The target is a putative gamma-glutamylcyclotransferase from Thermomonosporaceae, and the sequence used here may be just one domain of the protein. The site is a helical surface formed by target residues E16, F19 and A20 and the stretch from E115 to R132. Its nonpolar side chains, including F19, P120, V123 and I124, lie among charged ones such as E16, R125, E127 and R132.

Target sequence: MDPEALFVYGSLQFPEVLFALIDRVPDHEPVAAEGWRVTTLPGRVYPGLVPARTTATGYLLTGLTPQEWQVLDAFEDPVYELVRVDLADGRHGWTYACNEGADVGPDDWSPEHFETQHLPAYVIRCEAWRRRYEASEQVS

Starting 63-residue minibinder: QLPQPRPFKSRAEAEEFVRRLYREGYISERTLRGLLRSLKDAEQAYELLKGIIPVIEEERRQQ

This is the structural model for those sequences.
Amino acid sequence: MDPEALFVYGSLQFPEVLFALIDRVPDHEPVAAEGWRVTTLPGRVYPGLVPARTTATGYLLTGLTPQEWQVLDAFEDPVYELVRVDLADGRHGWTYACNEGADVGPDDWSPEHFETQHLPAYVIRCEAWRRRYEASEQVS
Amino acid sequence: QLPQPRPFKSRAEAEEFVRRLYREGYISERTLRGLLRSLKDAEQAYELLKGIIPVIEEERRQQ
């Protein structure tokens, strides 16, 4: 199965973050993934995704290039692993879910809280990360 | 010198502070637009921008 679609539920839902990391906003549409919960991660402003008897809402990104996949994969926190996800509408995709070692909070993560309290600072961090990423690619 | 915010008297004063950060090269045009969209009132703006300054300092040290 070709992993052409990425389910995003956290910071990658925001166009500003996508622009900072890959210089464009891919095609995206609202979707849901049954059997998942978007939870806080202690010490981080961005969330994790864990199995649960609930439904996670987010967006499905499509049309990512191999280079864009490489950038996003390099950006993601090591607490995540890329796994298959079944979407409520019957489609399938990939998502960055918490691996078994992740320390997750008991609280649900709020995209509205992130947007109002953390998003501008997070974009600054993403832009800086992308500059360092580009520099490191030239060295190796 | 990285500007430091102090309590703003108005949202307009906070906007001026953000535009100064951009003019002086501390933030990108994209971040400028995002911050301007995020400002609601003087009190909220002060708290937001107080939190932004350390992030700018940290990221500049890591370059």
């Amino acid at each position: 199965m070709d992993p052409e679609a990425l389910f995003v539920y956290g910071s990658l839902q925001f166009p500003e973050v996508l622009f900072a990391l890959i210089d464009r906003v891919p095609d995206h549409e609202p979707v849901a993934a049954e059997g998942w919960r978007v939870t806080t991660l202690p010490g981080r402003v961005y969330p994790g995704l864990v199995p649960a008897r609930t439904t996670a809402t987010g967006y499905l990104l499509t049309g990512l290039t191999p280079q864009e996949w490489q950038v996003l994969d390099a950006f993601e926190d090591p607490v995540y692993e890329l796994v298959r996800v079944d979407l409520a509408d019957g489609r399938h995709g990939w998502t960055y879910a918490c691996n078994e070692g992740a320390d997750v909070g008991p609280d649900d993560w709020s995209p509205e809280h992130f947007e109002t309290q953390h998003l501008p600072a997070y974009v600054i961090r993403c832009e800086a990360w992308r500059r360092r990423y580009e520099a490191s690619e030239q060295v190796s | 010198q990285l500007p430091q915010p102090r309590p703003f008297k108005s949202r307009a004063e906070a906007e001026e502070f953000v535009r100064r950060l951009y003019r002086e090269g501390y933030i990108s045009e994209r971040t400028l637009r995002g911050l301007l969209r995020s400002l609601k009132d003087a009190e909220q703006a002060y708290e937001l921008l107080k939190g932004i300054i350390p992030v700018i300092e940290e990221e500049r040290r890591q370059q």

Nobody has measured binding here; every structure and effect below comes from computational prediction. Each candidate is built on the best binder so far, the working design, and compared with it. Substitutions always refer to the binder.

The first candidate combines E59W and Q62Y in helix 3. Binder E59 forms salt bridges with target R125 and R132 and rests against A128, while Q62 only grazes R132. The pair is predicted to bind more weakly and is dropped. No reliable pose emerges, so neither aromatic can be singled out.

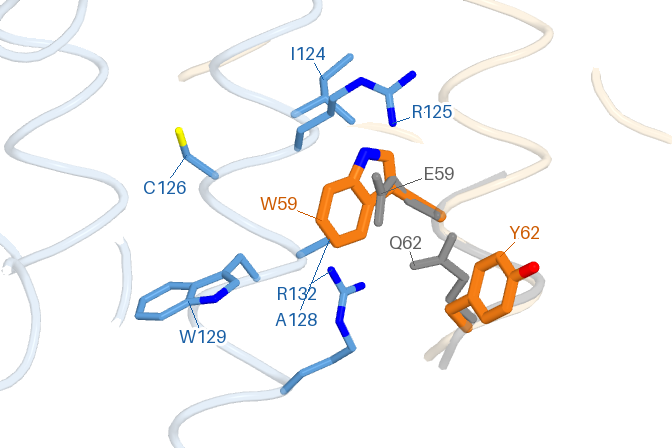
E59W and Q62Y overlaid on the earlier pose near target R125, A128 and R132, with old side chains gray, new ones orange and target residues blue. Each close-up shows one of several predicted models, with close polar atoms joined by dashes; the text follows the consensus of the predictions, so the two can differ.

Next is R30L in helix 2, where the arginine leans on target F19 and pairs with E127. Predicted affinity is much higher, and this becomes the working design. The leucine nestles against target E16, F19, A20 and V123. Covering this largely nonpolar patch is probably worth more than an exposed salt bridge, which has to compete with water.

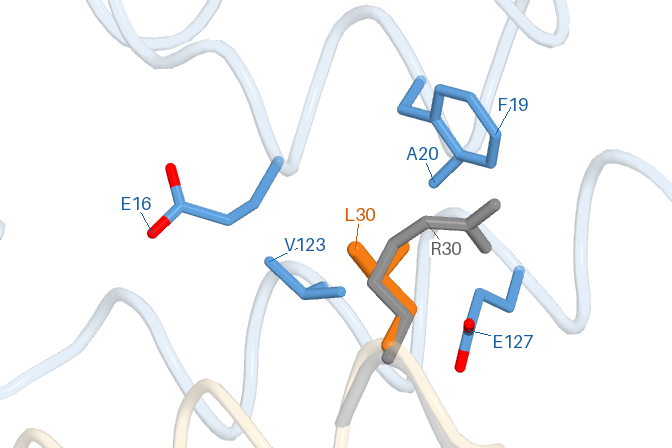
R30L beside target E16, F19, A20, V123 and E127.

I52L and I56K come together in helix 3. Binder I52 sits on target P120, A121 and I124, and I56 just brushes I124. The modelled interface deteriorates sharply, so both are discarded. Without a dependable pose, there are no contacts to explain the loss.

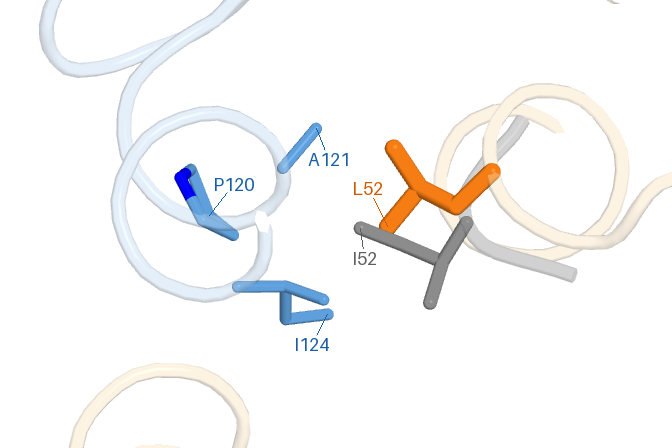
I52L overlaid on the earlier pose, with target P120, A121 and I124.

L30R with E59R replaces both the leucine on the target's F19 patch and the glutamate paired with its R125 and R132. This candidate falls far behind in the prediction and is set aside. The binder docks differently: R30 pairs with target D23 and E134 but lies near the like-charged R130, and R59 reaches F19, D23 and E127. New salt bridges evidently need not mean a better interface.

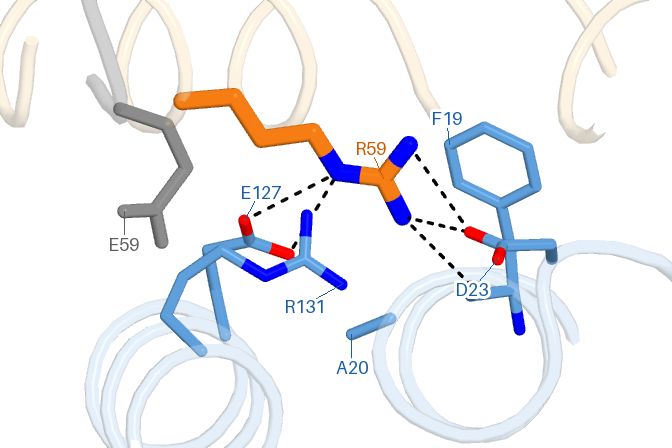
E59R near target F19, D23 and E127, with the old binder overlaid on the new pose.

T31V alters a helix 2 threonine that touches target I124 and hydrogen-bonds to E127. The modelled interaction gets stronger, and V31 joins the working design. Valine is about the same size, with a methyl in place of the hydroxyl, and it contacts both V123 and I124 of the target. It plausibly extends the nonpolar surface next to binder L30.

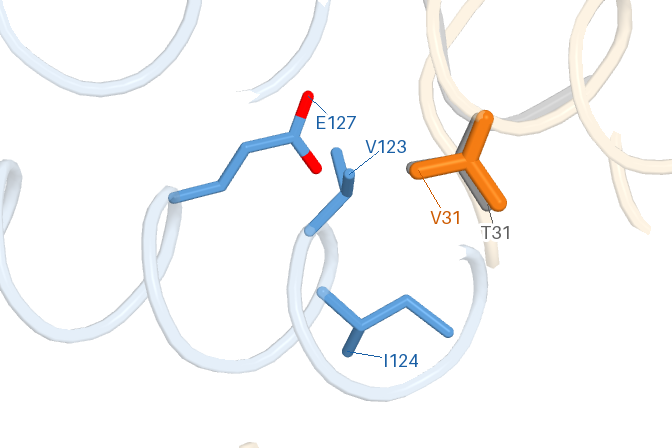
T31V with target V123, I124 and E127.

E59K reverses the charge facing target R125 and R132. Predicted affinity is much lower, so the glutamate stays. The lysine finds target E127 but lies close to R131, and binder E58 loses its salt bridge to R125. A positive charge likely fits poorly among these arginines.

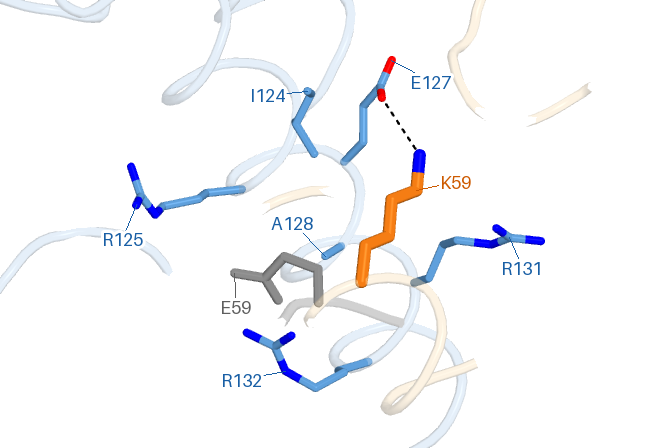
E59K among target R125, E127, R131 and R132.

V31E puts an acid where the valine meets target V123 and I124. It is predicted to bind far more weakly and is not kept. The glutamate no longer touches V123 and sits near target E127, while binder L30 loses contact with E16. Repulsion and the cost of partly burying a charge are both likely contributors.

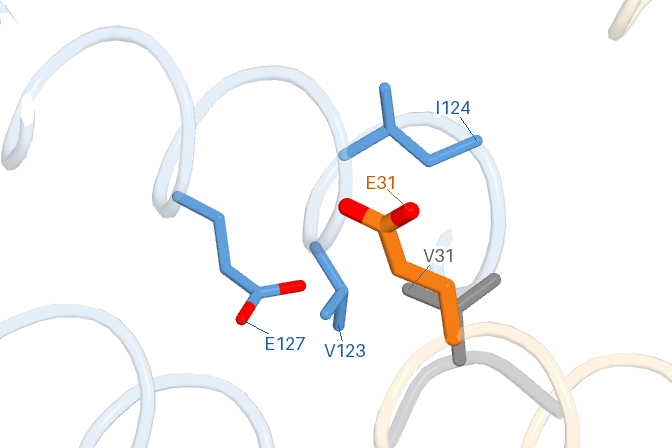
V31E with target V123, I124 and E127.

The next candidate pairs S38V in helix 2 with L48V in helix 3. The serine hardly reaches target P120, and the leucine has no consistent target contact. The modelled interface improves, and both substitutions are carried forward. V38 now rests on P120, and V48 skims target T116, Q117 and P120. Binder R37 also gains a salt bridge to target E115, and Q44 a hydrogen bond to the T116 backbone. Closer seating around the proline may explain the gain, though the credit cannot be divided.

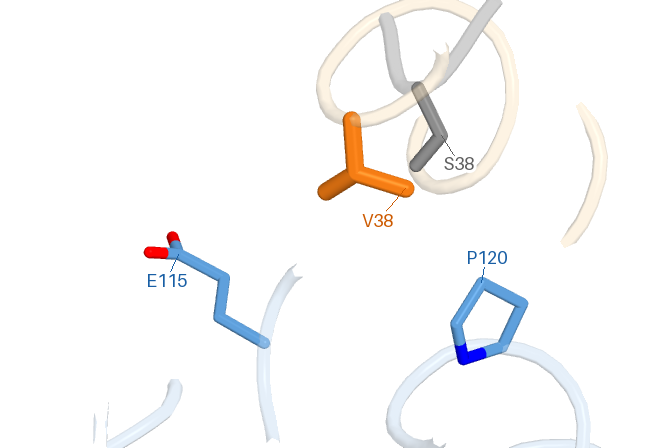
S38V with target E115 and P120.

S28H and V55Y change a loop serine hydrogen-bonded to target E127 and a helix 3 valine lying on I124 and R125. Predicted affinity drops steeply, and neither is retained. Larger rings might crowd the interface, but the pose is too uncertain to tell.

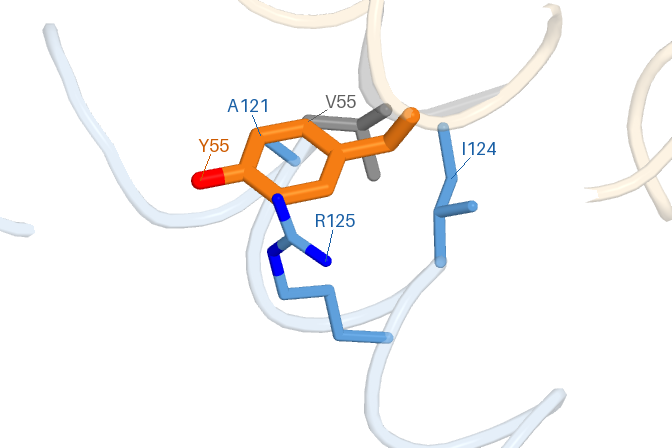
V55Y overlaid on the earlier pose, with target A121, I124 and R125.

V48F and I52F replace the valine skimming target T116, Q117 and P120 and the isoleucine on P120, A121 and I124. The modelled interaction gets much weaker, leaving the working design unchanged. Both rings do reach the target, F48 at Q117 and P120 and F52 at the isoleucine's old partners. However, binder Q44 loses its backbone hydrogen bond and E58 its salt bridge, which suggests that the added bulk shifts helix 3.

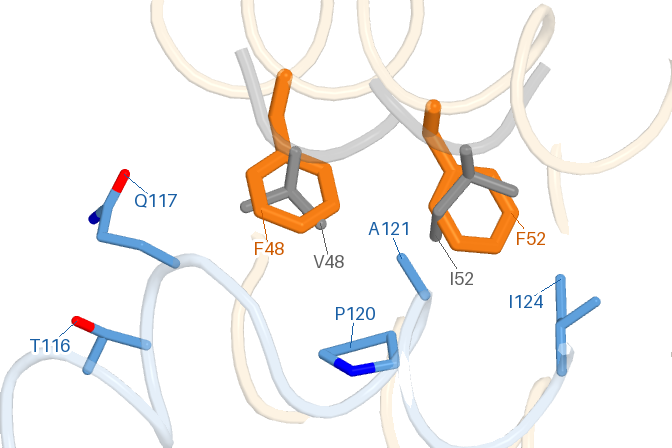
V48F and I52F against target T116, Q117, P120, A121 and I124.

G34K adds a side chain in helix 2, where glycine scarcely touches target E16. Predicted affinity is about the same, so the glycine stays. The lysine pairs with target E16 and E115 and lies against L119. Meanwhile binder R37 gives up E115, L30 loses A20 and I52 loses P120, so gains and losses may simply cancel.

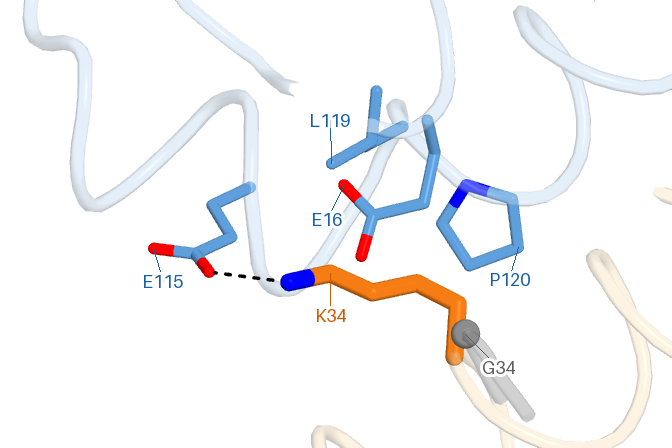
G34K with target E16, E115, L119 and P120.

Q44F replaces the helix 3 glutamine that hydrogen-bonds to the backbone of target T116. It comes out far behind in the prediction and is dropped. Phenylalanine touches T116 but cannot make that bond, and binder V38 and I52 both lose contact with P120. The glutamine may help hold this region in register.

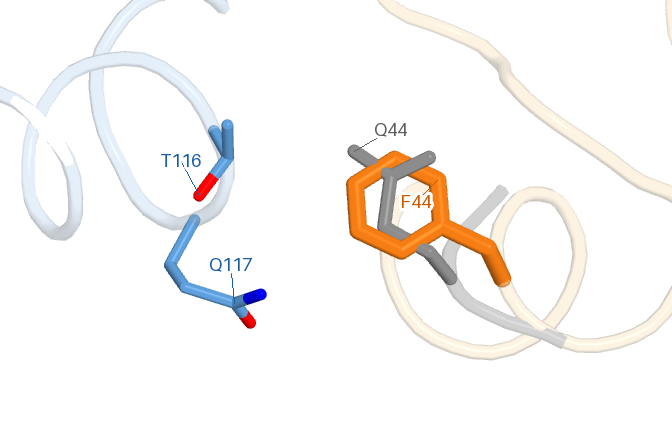
Q44F with target T116 and Q117.

S28A and L30Y alter the serine bonded to target E127 and the leucine on E16, F19, A20 and V123. The modelled interface deteriorates badly, so both original residues stay. A28 barely reaches E127, and Y30 takes up a hydrogen bond to it while leaving E16 and F19. Binder E58 and E59 also lose their salt bridges to target R125. Poorer coverage of the F19 patch is a possible cause, but the serine's loss could matter too.

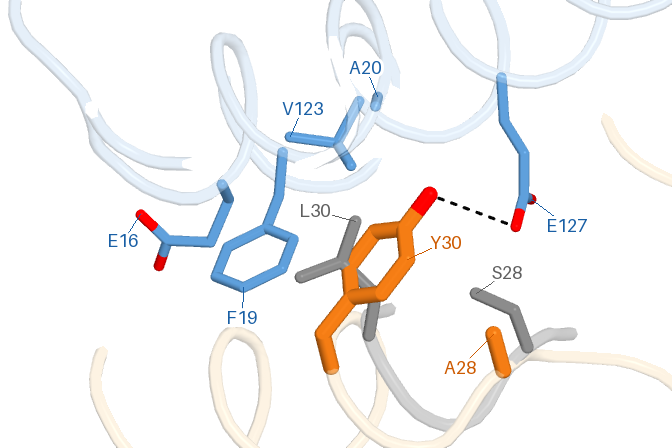
S28A and L30Y with target E16, F19, A20, V123 and E127.

I27R with L30M changes a loop isoleucine that grazes target I124, along with the same leucine on the F19 patch. This candidate is predicted to bind much more weakly and is discarded. It gives no trustworthy pose, leaving the cause open.

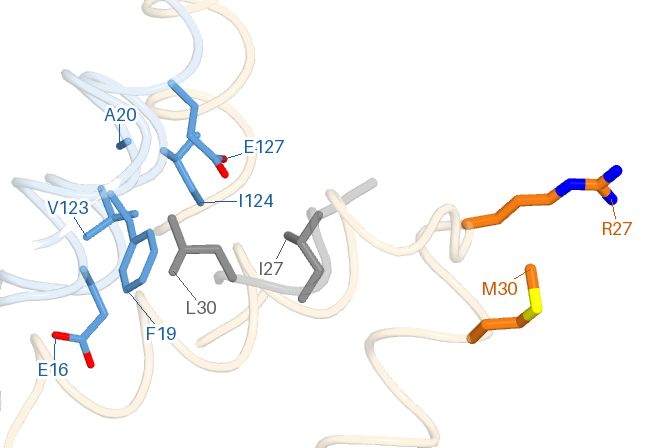
I27R and L30M overlaid on the earlier pose, near target F19, V123 and I124.

L30M is then paired with V31A, changing neighbors that both touch target V123. Predicted affinity is far lower, and neither is kept. M30 retains target E16 and F19 but not A20, A31 retains I124, and neither reaches V123. Binder Q44 also loses its hydrogen bond. Together, a flexible methionine and a small alanine probably fill this surface less well.

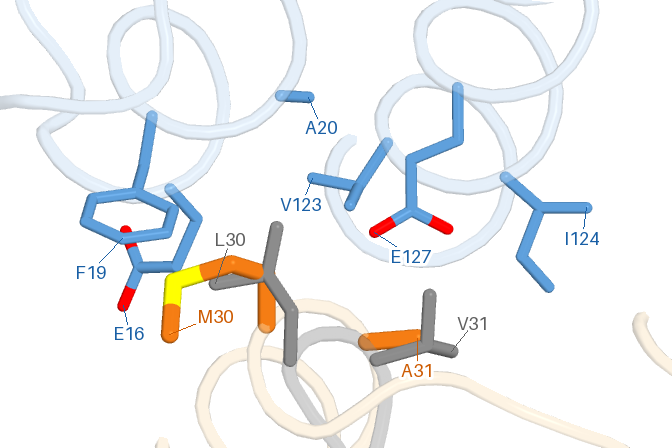
L30M and V31A with target F19, A20, V123 and I124.

L35I swaps a helix 2 leucine on target P120 for its isomer. The modelled interaction is essentially unchanged, and L35 remains. Isoleucine rests on the same proline, as binder V48 now does, so either branched shape seems acceptable.

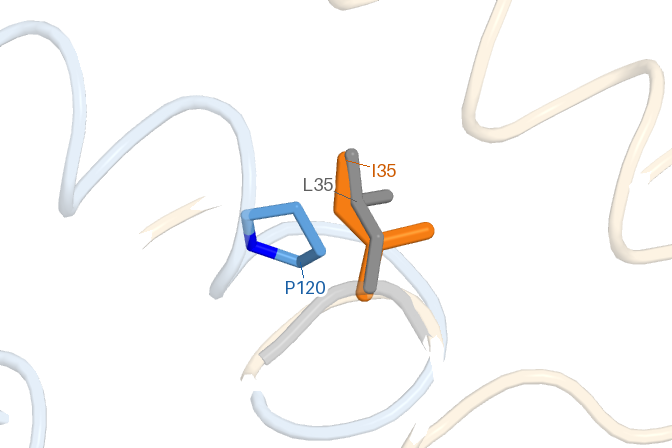
L35I against target P120.

E59N removes the charge that pairs with target R125 and R132. It comes out about level in the prediction, and E59 is retained. Asparagine only brushes target I124, A128 and R131, while binder Q62 picks up a hydrogen bond to R132. The glutamate's salt bridges therefore look dispensable, and the lysine's earlier penalty more likely came from adding a positive side chain.

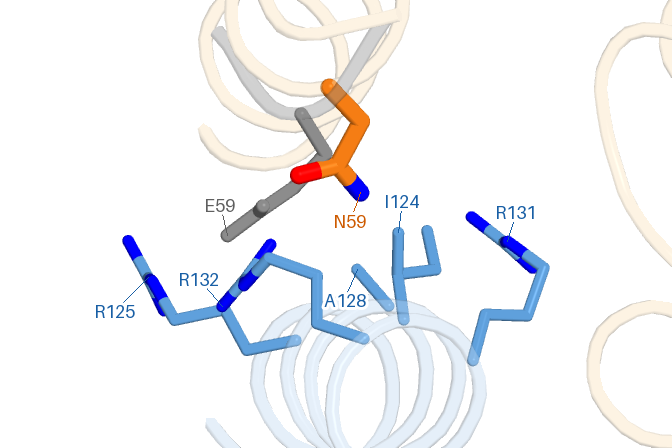
E59N near target R125, A128, R131 and R132.

I52L is tried alone, at the isoleucine covering target P120, A121 and I124. Predicted affinity barely moves, so I52 stays. Leucine keeps the same partners. This casts suspicion on I56K in the earlier pairing, although the working design has changed since then.

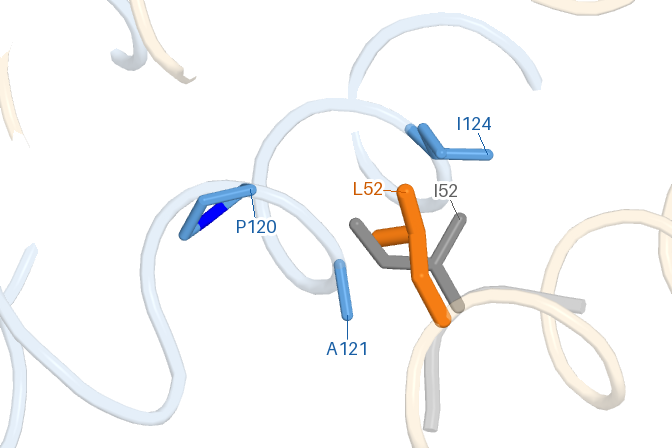
I52L with target P120, A121 and I124.

The best design overall carries R30L, T31V, S38V and L48V. It has a confidently modelled interface and is predicted to bind much more tightly than the starting binder.

Final sequence: QLPQPRPFKSRAEAEEFVRRLYREGYISELVLRGLLRVLKDAEQAYEVLKGIIPVIEEERRQQ

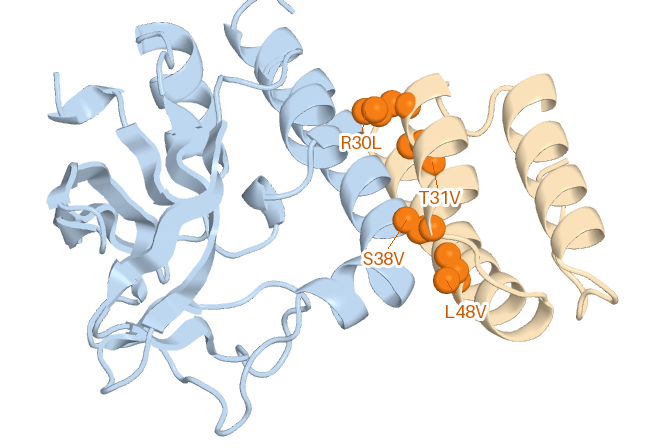
The final complex, with the target pale blue, the binder pale orange and the side chains that differ from the start as orange spheres.

For this target, the predictions favor medium-sized aliphatic side chains across the nonpolar center. That means leucine at binder position 30 for target F19, A20 and V123, and valine at 31 for V123 and I124. Around target P120, leucine or isoleucine serves at 35 and 52, and valines at 38 and 48 are favored as a pair. Binder V55 extends the contact over target I124 and R125.

At the edges, the predictions favor keeping binder Q44 for its hydrogen bond to the target T116 backbone, and position 59 accepts glutamate or neutral asparagine. Binder S28 bonds to target E127, R37 to E16 and E115, and E58 to R125, though none was tested alone. The modelled results argue against arginine at 30, an acid at 31, a positive charge at 59 and phenylalanine at 44. Aromatic bulk elsewhere also fares poorly, but was only tried in paired substitutions.